# Substitutions in a minibinder against an HTH cro/C1-type domain

The target was an HTH cro/C1-type domain-containing protein.

Target sequence: MKQVNHVKKYRGARGLSQLELAKRIGVTRQTINLIENDKYNPSLNLCINIAKTLNVTLDDLFLEGD

Starting binder sequence: SNYIAKLDSSMSQEEAEKKIEEAINKFIKENGKIDLDKVTMQVEEDEKTGLPRLVLDLTDENGNSLTIDAVLSKKKLKKIMRLIIKLLQ

The predicted pose of the binder on its target:
């Protein structure tokens, strides 16, 4: 499944490591890495929490990229 | 019961929103409140149109499901995503 998301972009813009983001969200660093590499399909609830933590919208995470 | 709501780029914003409202409201009425931990959302690029494709799967604890499969312009899809979140919360 090829999901397009911009979690890495916005995490990088905030200067957060995968581990730092994972700690803020309450998941493992490996989960963040899998999400960023389109290897894990997170629940909508997790997506909302990621967006809130990175101070972006769900639109930014999934639709802004081109 | 398993439902699919398909949206395509020929639909107006109003047509797309109506279809989404009807599908989600029907699912909630028949199956109860949605647990956001059991909803998945994926966005990919539709190869035929180059437009974004949203696939959202709602599943309850009894095995009932609704799939929203929408290929829409970025502008329309942003509004549709907002509507879906509003309806599920």
């Amino acid at each position: 499944m090829k999901q397009v998301n911009h979690v890495k972009k916005y995490r990088g813009a905030r200067g957060l490591s995968q581990l730092e983001l994972a700690k803020r969200i309450g998941v493992t660093r490996q989960t963040i890495n899998l999400i960023e590499n389109d290897k894990y399909n997170p629940s909508l609830n997790l997506c909302i929490n990621i967006a809130k933590t990175l101070n972006v919208t769900l639109d930014d995470l999934f639709l802004e990229g081109d | 019961s398993n439902y699919i709501a398909k949206l395509d780029s020929s639909m107006s914003q109003e047509e797309a929103e109506k279809k989404i409202e009807e599908a989600i409201n029907k699912f909630i009425k028949e199956n109860g409140k949605i647990d956001l931990d059991k909803v998945t959302m994926q966005v990919e690029e539709d190869e035929k149109t180059g437009l974004p494709r949203l696939v959202l799967d709602l599943t309850d604890e009894n095995g009932n499901s609704l799939t929203i499969d929408a290929v829409l312009s970025k502008k329309k899809l942003k509004k549709i995503m907002r509507l879906i979140i509003k309806l599920l919360q």

All structures and effects on binding described here were computed predictions, not measurements.

## Design 1: M41L, Q42R and M81F

The binder's strand residue Met41 lay against target Leu44 and Phe62, and its neighbour Gln42 against target Gln3 and Asn41. Met81, in the binder's second helix, touched target Leu58, Phe62 and Leu63.

Set against the starting design, the variant was predicted to be a roughly equivalent binder and was not kept. Leu41 gained a backbone hydrogen bond to target Pro42 and exchanged Leu44 for Cys47, while Phe81 lost target Phe62. Gains and losses may have cancelled.

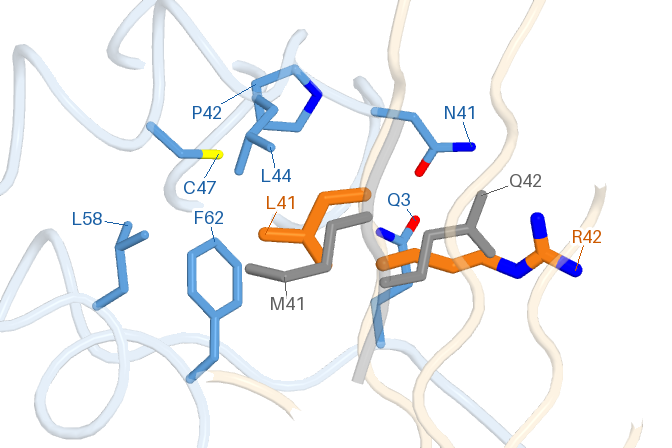
M41L and Q42R near target Gln3, Asn41, Leu44 and Phe62, with old side chains gray, new ones orange and target residues blue. Here and below, any dashes link polar atoms that lie close in one sampled model; the text counts only contacts that most of the models share.

## Design 2: L77P, R82K and L88F

Along the binder's second helix, Leu77 touched target Leu63, Arg82 formed a salt bridge with target Asp59, and Leu88 grazed target Leu44.

These substitutions worsened predicted binding. Phe88 made fuller contact with target Leu44, but binder Ile85 lost that contact, and Lys82 formed no salt bridge. The missing charge pair could have contributed, as could proline's tendency to distort helices.

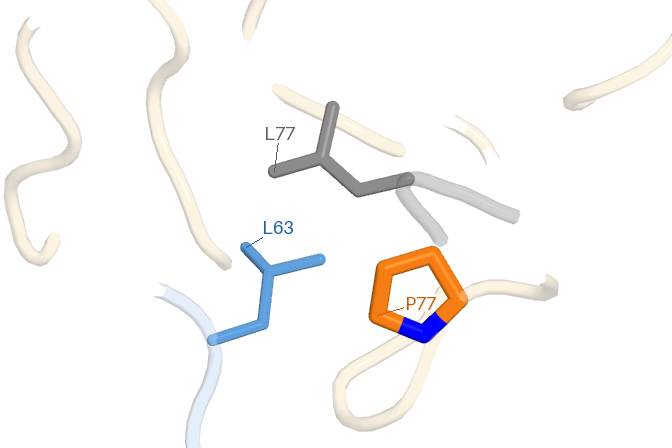
L77P beside target Leu63.

## Design 3: L36P, Q42R and V43I

The binder's loop residue Leu36 and strand residue Val43 made backbone hydrogen bonds with target Asn45 and Val4, respectively. Gln42 touched target Gln3 and Asn41.

Modelled binding deteriorated. Both hydrogen bonds disappeared, and Arg42 only brushed its partners. Proline lacks an amide hydrogen and restricts the backbone, so it may have disturbed the loop, while the larger Ile43 may have shifted the strand.

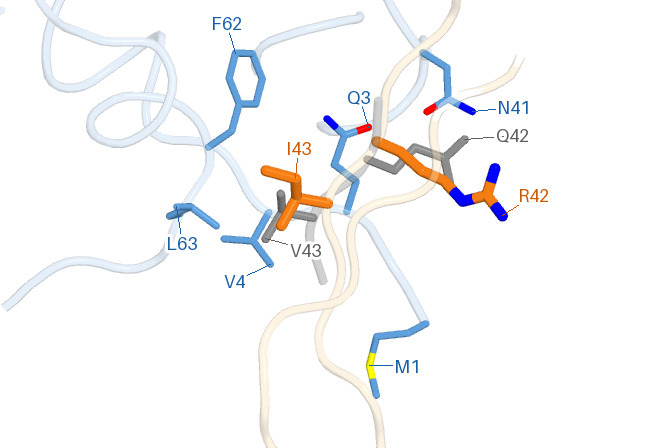
V43I and Q42R near target Gln3, Val4, Asn41 and Phe62.

## Design 4: V43L and R82H

Besides pairing with target Val4, binder Val43 rested on target Phe62. Arg82 paired with target Asp59.

The substitutions left the computed hold on the target looser. Leu43 bonded to target Gln3 instead of Val4, and His82 offered Asp59 a hydrogen bond in place of the salt bridge. Either altered strand pairing or weaker charge attraction could account for this.

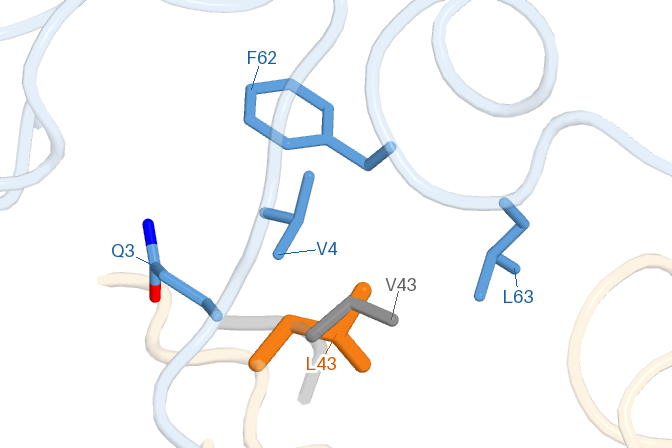
V43L among target Gln3, Val4, Phe62 and Leu63.

## Design 5: K19R

Lys19, in the binder's first helix, had no consistent contact with the target.

Against the starting sequence, still the best design so far, K19R gave a comparable predicted binder and was not retained. Arg19 also lay outside the interface, where a change that preserved charge probably mattered little.

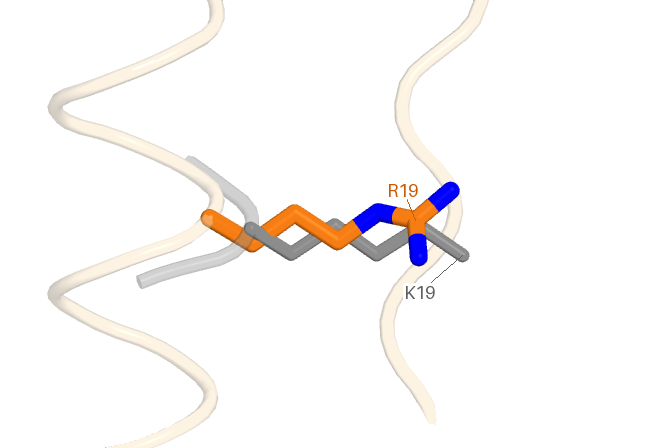
K19R, with no target residue near enough to show.

## Design 6: M41I and I85L

Binder Met41 touched target Leu44 and Phe62, while Ile85, in the second helix, touched target Leu44 and Leu58.

The predicted consequence was improved binding, and both substitutions were carried forward. Each residue kept its partners, with Ile41 adding target Cys47 and Leu85 adding target Ile48. The pair probably fitted this hydrophobic patch more fully, though neither was tested alone.

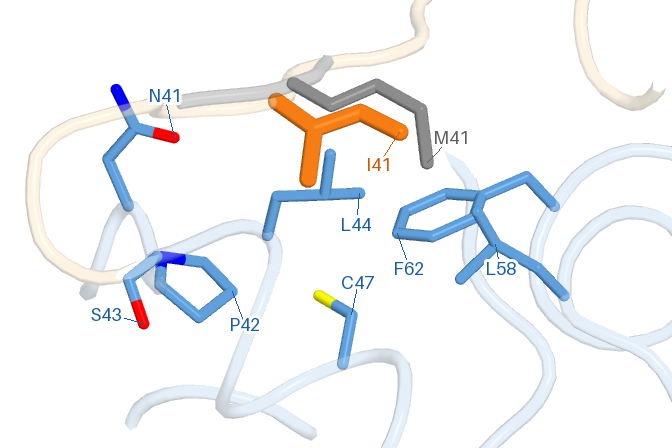
M41I near target Leu44, Cys47 and Phe62.

## Design 7: I41W, L77Y and R82K

Binder Ile41 sat against target Leu44, Cys47 and Phe62. Leu77 touched target Leu63, and Arg82 paired with target Asp59.

Predicted binding deteriorated sharply. Trp41 reached target Leu58, but Lys82 left Asp59, and binder Val43, Pro52 and Lys74 lost packing against target Phe62 or Leu63. The bulky rings may have held the surfaces apart.

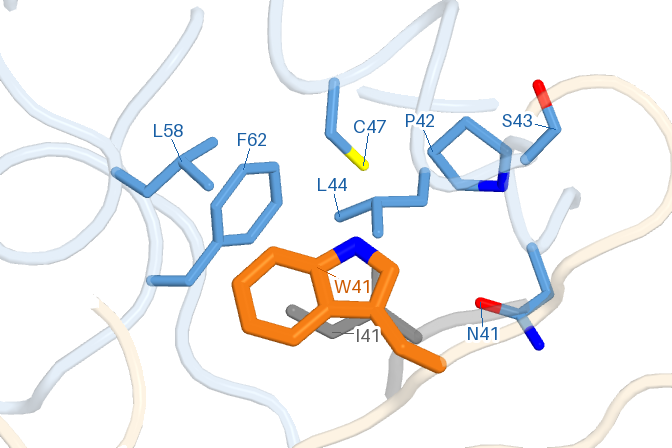
I41W among target Leu44, Cys47, Leu58 and Phe62.

## Design 8: Q42R

In the best design so far, the strand residue Gln42 touched only target Gln3.

Q42R tightened the modelled hold and was kept. Arg42 reached target Asn41 as well, binder Ile41 gained a backbone hydrogen bond to target Pro42, and binder Glu44 met target Gln3. The longer side chain may have helped seat the strand, a benefit perhaps masked by the different sequences of designs 1 and 3.

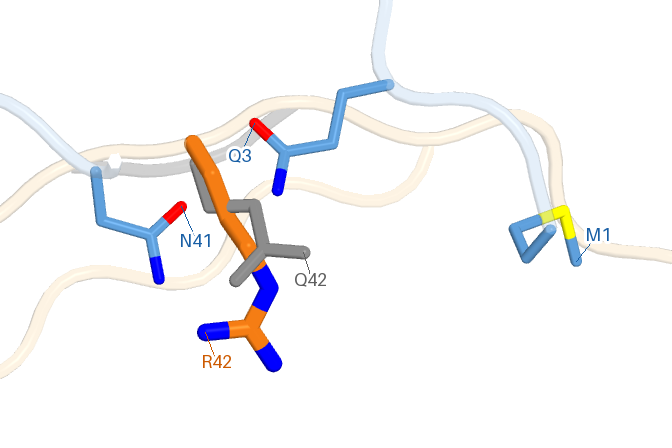
Q42R near target Met1, Gln3 and Asn41.

## Design 9: D37P, I41A and K78L

The binder's loop residue Asp37 hydrogen-bonded to target Asn45, and Ile41 occupied the hydrophobic patch. Lys78, in the second helix, contacted target Asp59, Leu63 and Glu64.

Set against the best design so far, this variant was predicted to be a far weaker binder. It could not be placed reliably on the target, so its contacts were unknown. Removing hydrophobic bulk and polar partners together was plausibly too costly.

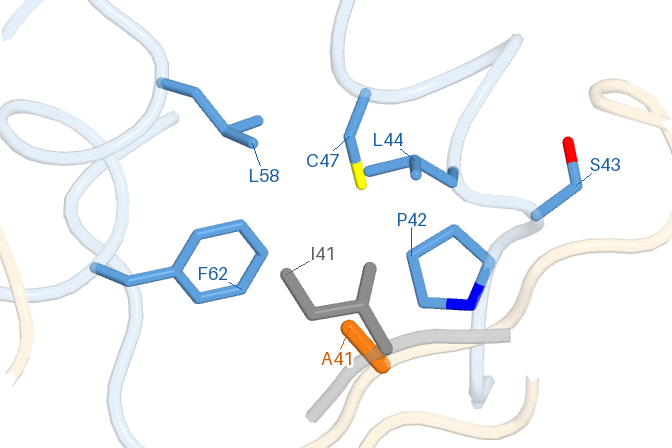
I41A, superimposed on the earlier design's pose, near target Leu44, Cys47 and Phe62.

## Design 10: P52M, E61D and L77Q

Pro52, in the binder's third strand, and Leu77, in its second helix, both touched target Leu63. Its loop residue Glu61 made no lasting contact.

With these substitutions, computed binding improved, and all three were adopted. Met52 and Gln77 still touched target Leu63, while binder Val43, Glu44 and Asp46 gained packing against target Val4, Lys2 and Met1, respectively. Closer engagement of the target's N-terminus was the likely reason, though no single substitution could be credited.

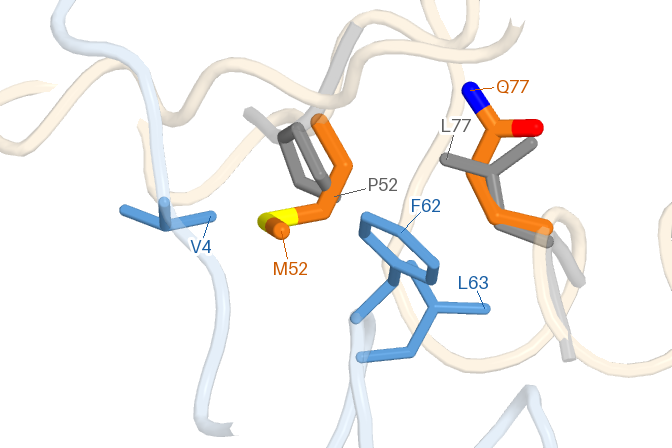
P52M and L77Q near target Val4, Phe62 and Leu63.

## Design 11: D37V, M81L and L85V

Binder Asp37 hydrogen-bonded to target Asn45. Met81 touched target Leu58 and Leu63, and Leu85 touched target Leu44, Ile48 and Leu58.

Modelled binding fell steeply. Leu81 kept its contacts, but binder Val37 and Leu36 both lost target Asn45, and the shorter Val85 scarcely reached its partners. A released loop and thinner packing were the probable causes.

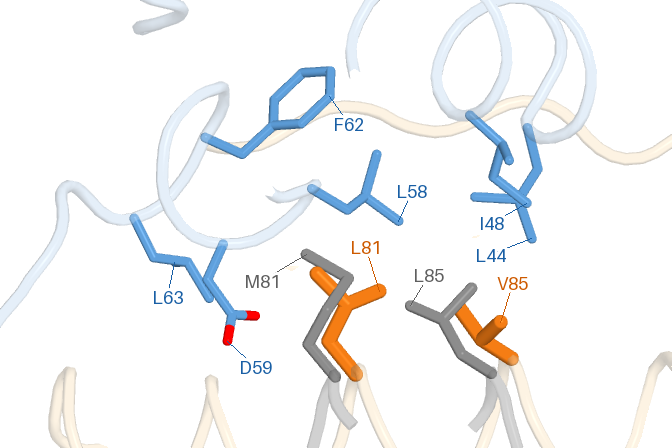
M81L and L85V facing target Leu44, Ile48, Leu58 and Leu63.

## Design 12: V43M, D46M and K78Y

On the binder's second strand, Val43 touched target Val4 and Phe62, and Asp46 touched target Met1. Lys78 lay against target Asp59 and Leu63 and formed a salt bridge with Glu64.

The substitutions left the predicted hold much looser. Met43 added target Leu63 and Met46 kept Met1, but Tyr78 lost both Leu63 and the salt bridge. Lost charge at position 78 or crowding at 43 may have been responsible.

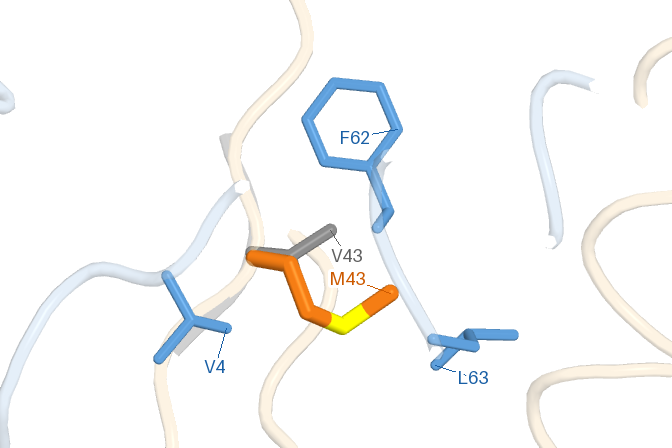
V43M beside target Val4, Phe62 and Leu63.

## Design 13: R53P

Arg53, in the binder's third strand, rested against target Met1.

The R53P variant was a far weaker predicted binder than the best design so far. Pro53 still touched Met1, but binder Ile41 lost its bond to target Pro42 and its contacts with Leu44 and Cys47. Proline probably distorted the sheet, an effect that new polar contacts from binder Lys78 did not offset.

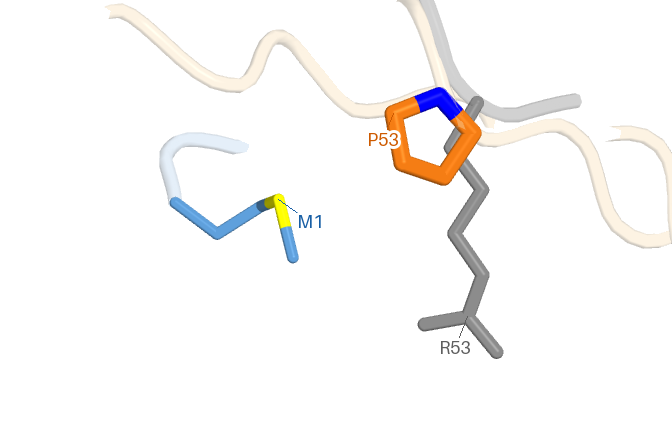
R53P beside target Met1.

## Design 14: V39H

Val39, in the binder's second strand, met target Leu44 through both packing and a backbone hydrogen bond.

The computed consequence of V39H was much worse binding. His39 kept the bond but lost the packing, which suggested that a compact, nonpolar side chain suited Leu44 better than a polar ring.

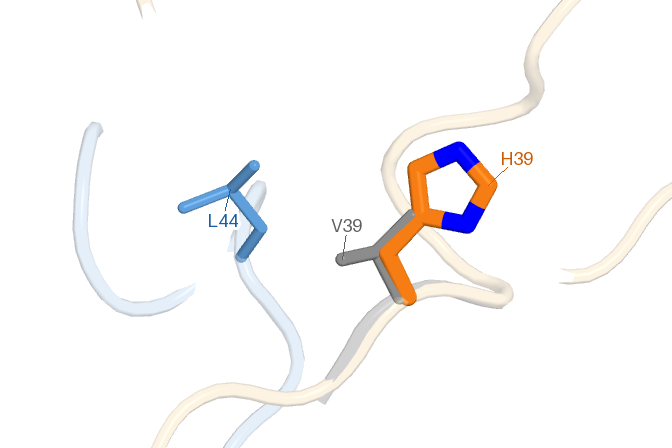
V39H beside target Leu44.

## Design 15: V39Y, D46F and K74H

Binder Val39 touched target Leu44, and Asp46 touched target Met1. Lys74, in the second helix, lay against target Leu63 and hydrogen-bonded to its backbone.

Predicted binding deteriorated greatly. Tyr39 and Phe46 kept their partners, but binder Ile41 lost target Leu44, and His74 moved to target Gly65 without the hydrogen bond. A ring at position 39 may again have fitted poorly, although its share was not isolated.

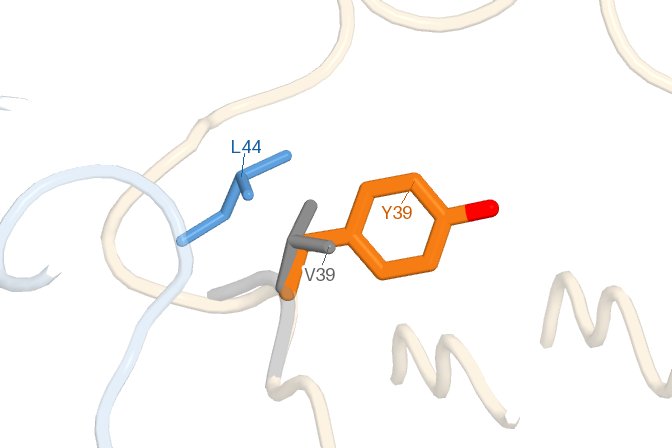
V39Y beside target Leu44.

## Design 16: V43I and R82K

Binder Val43 contacted target Val4 and Phe62, and Arg82 formed its salt bridge with target Asp59.

These conservative substitutions left the modelled hold far looser. Both new residues preserved those interactions, and only the contact between binder Ile41 and target Cys47 was lost. The contacts did not explain so large a decline.

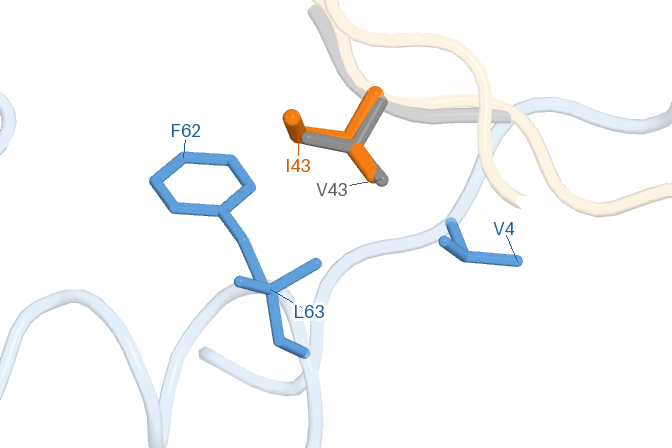
V43I beside target Val4, Phe62 and Leu63.

## Design 17: E44K and Q77Y

The binder's strand residue Glu44 lay along target Met1, Lys2 and Gln3, while Gln77 touched target Leu63.

Against the best design so far, this variant was predicted to bind far more weakly. Tyr77 gained target Phe62, but Lys44 lost target Gln3, and binder Ile41 lost target Pro42, Leu44 and Cys47. Charge reversal near target Lys2, or the tyrosine's bulk, may have displaced the strand.

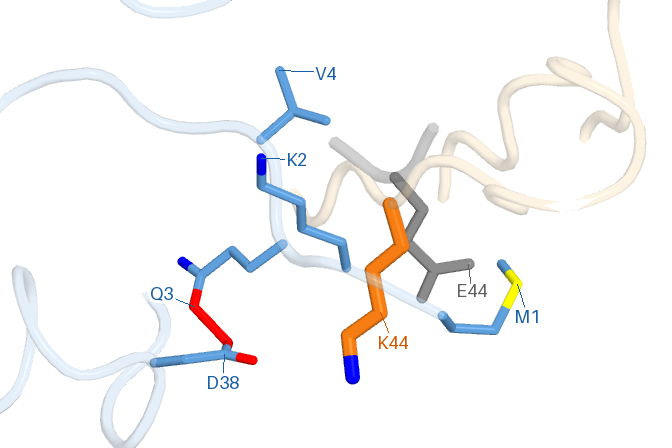
E44K near target Met1, Lys2, Gln3 and Asp38.

## Design 18: M81L

Binder Met81 lay against target Leu58 and Leu63.

With M81L, predicted binding held about level, and methionine was retained. Leu81 made the same contacts, apparently serving as a similar hydrophobic group. This suggested that the decline in design 11 came mainly from D37V, L85V or both.

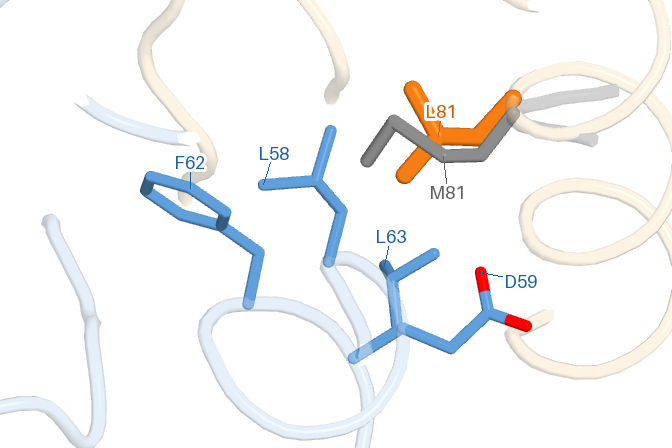
M81L near target Leu58, Asp59, Phe62 and Leu63.

## The resulting binder and the target's preferences

Design 10 was the best overall. It carried M41I, Q42R, P52M, E61D, L77Q and I85L, and was predicted to bind far better than the starting design, with a confidently modelled interface.

Final sequence: SNYIAKLDSSMSQEEAEKKIEEAINKFIKENGKIDLDKVTIRVEEDEKTGLMRLVLDLTDDNGNSLTIDAVLSKKKQKKIMRLILKLLQ

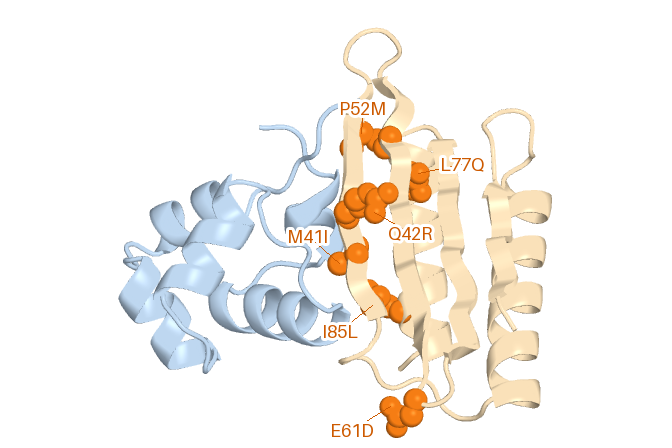
The final complex, with the target pale blue, the binder pale orange and side chains that differ from the start as orange spheres.

The predictions favored a binder loop and strand, spanning residues 36 to 45, that made backbone hydrogen bonds with target Asn45, Leu44, Pro42, Val4 and Lys2. Medium-sized aliphatic side chains, binder Val39, Ile41, Val43 and Leu85, covered the target's hydrophobic surface around Leu44 and Phe62. Position 81 accepted methionine or leucine, and binder Met52 and Gln77 flanked target Leu63.

Around this core, the predictions favored arginine at binder position 42. The best design also kept Asp37 by target Asn45, Glu44 along the target's N-terminus, and Lys78 and Arg82 paired with target Glu64 and Asp59, although these four were only changed alongside other residues.

The clearest things to avoid were histidine at binder position 39 and proline at 53. Combined substitutions also argued against prolines in the contacting loop or helix, larger residues at 43, very large or small ones at 41, tyrosine at 77 and replacement of Arg82.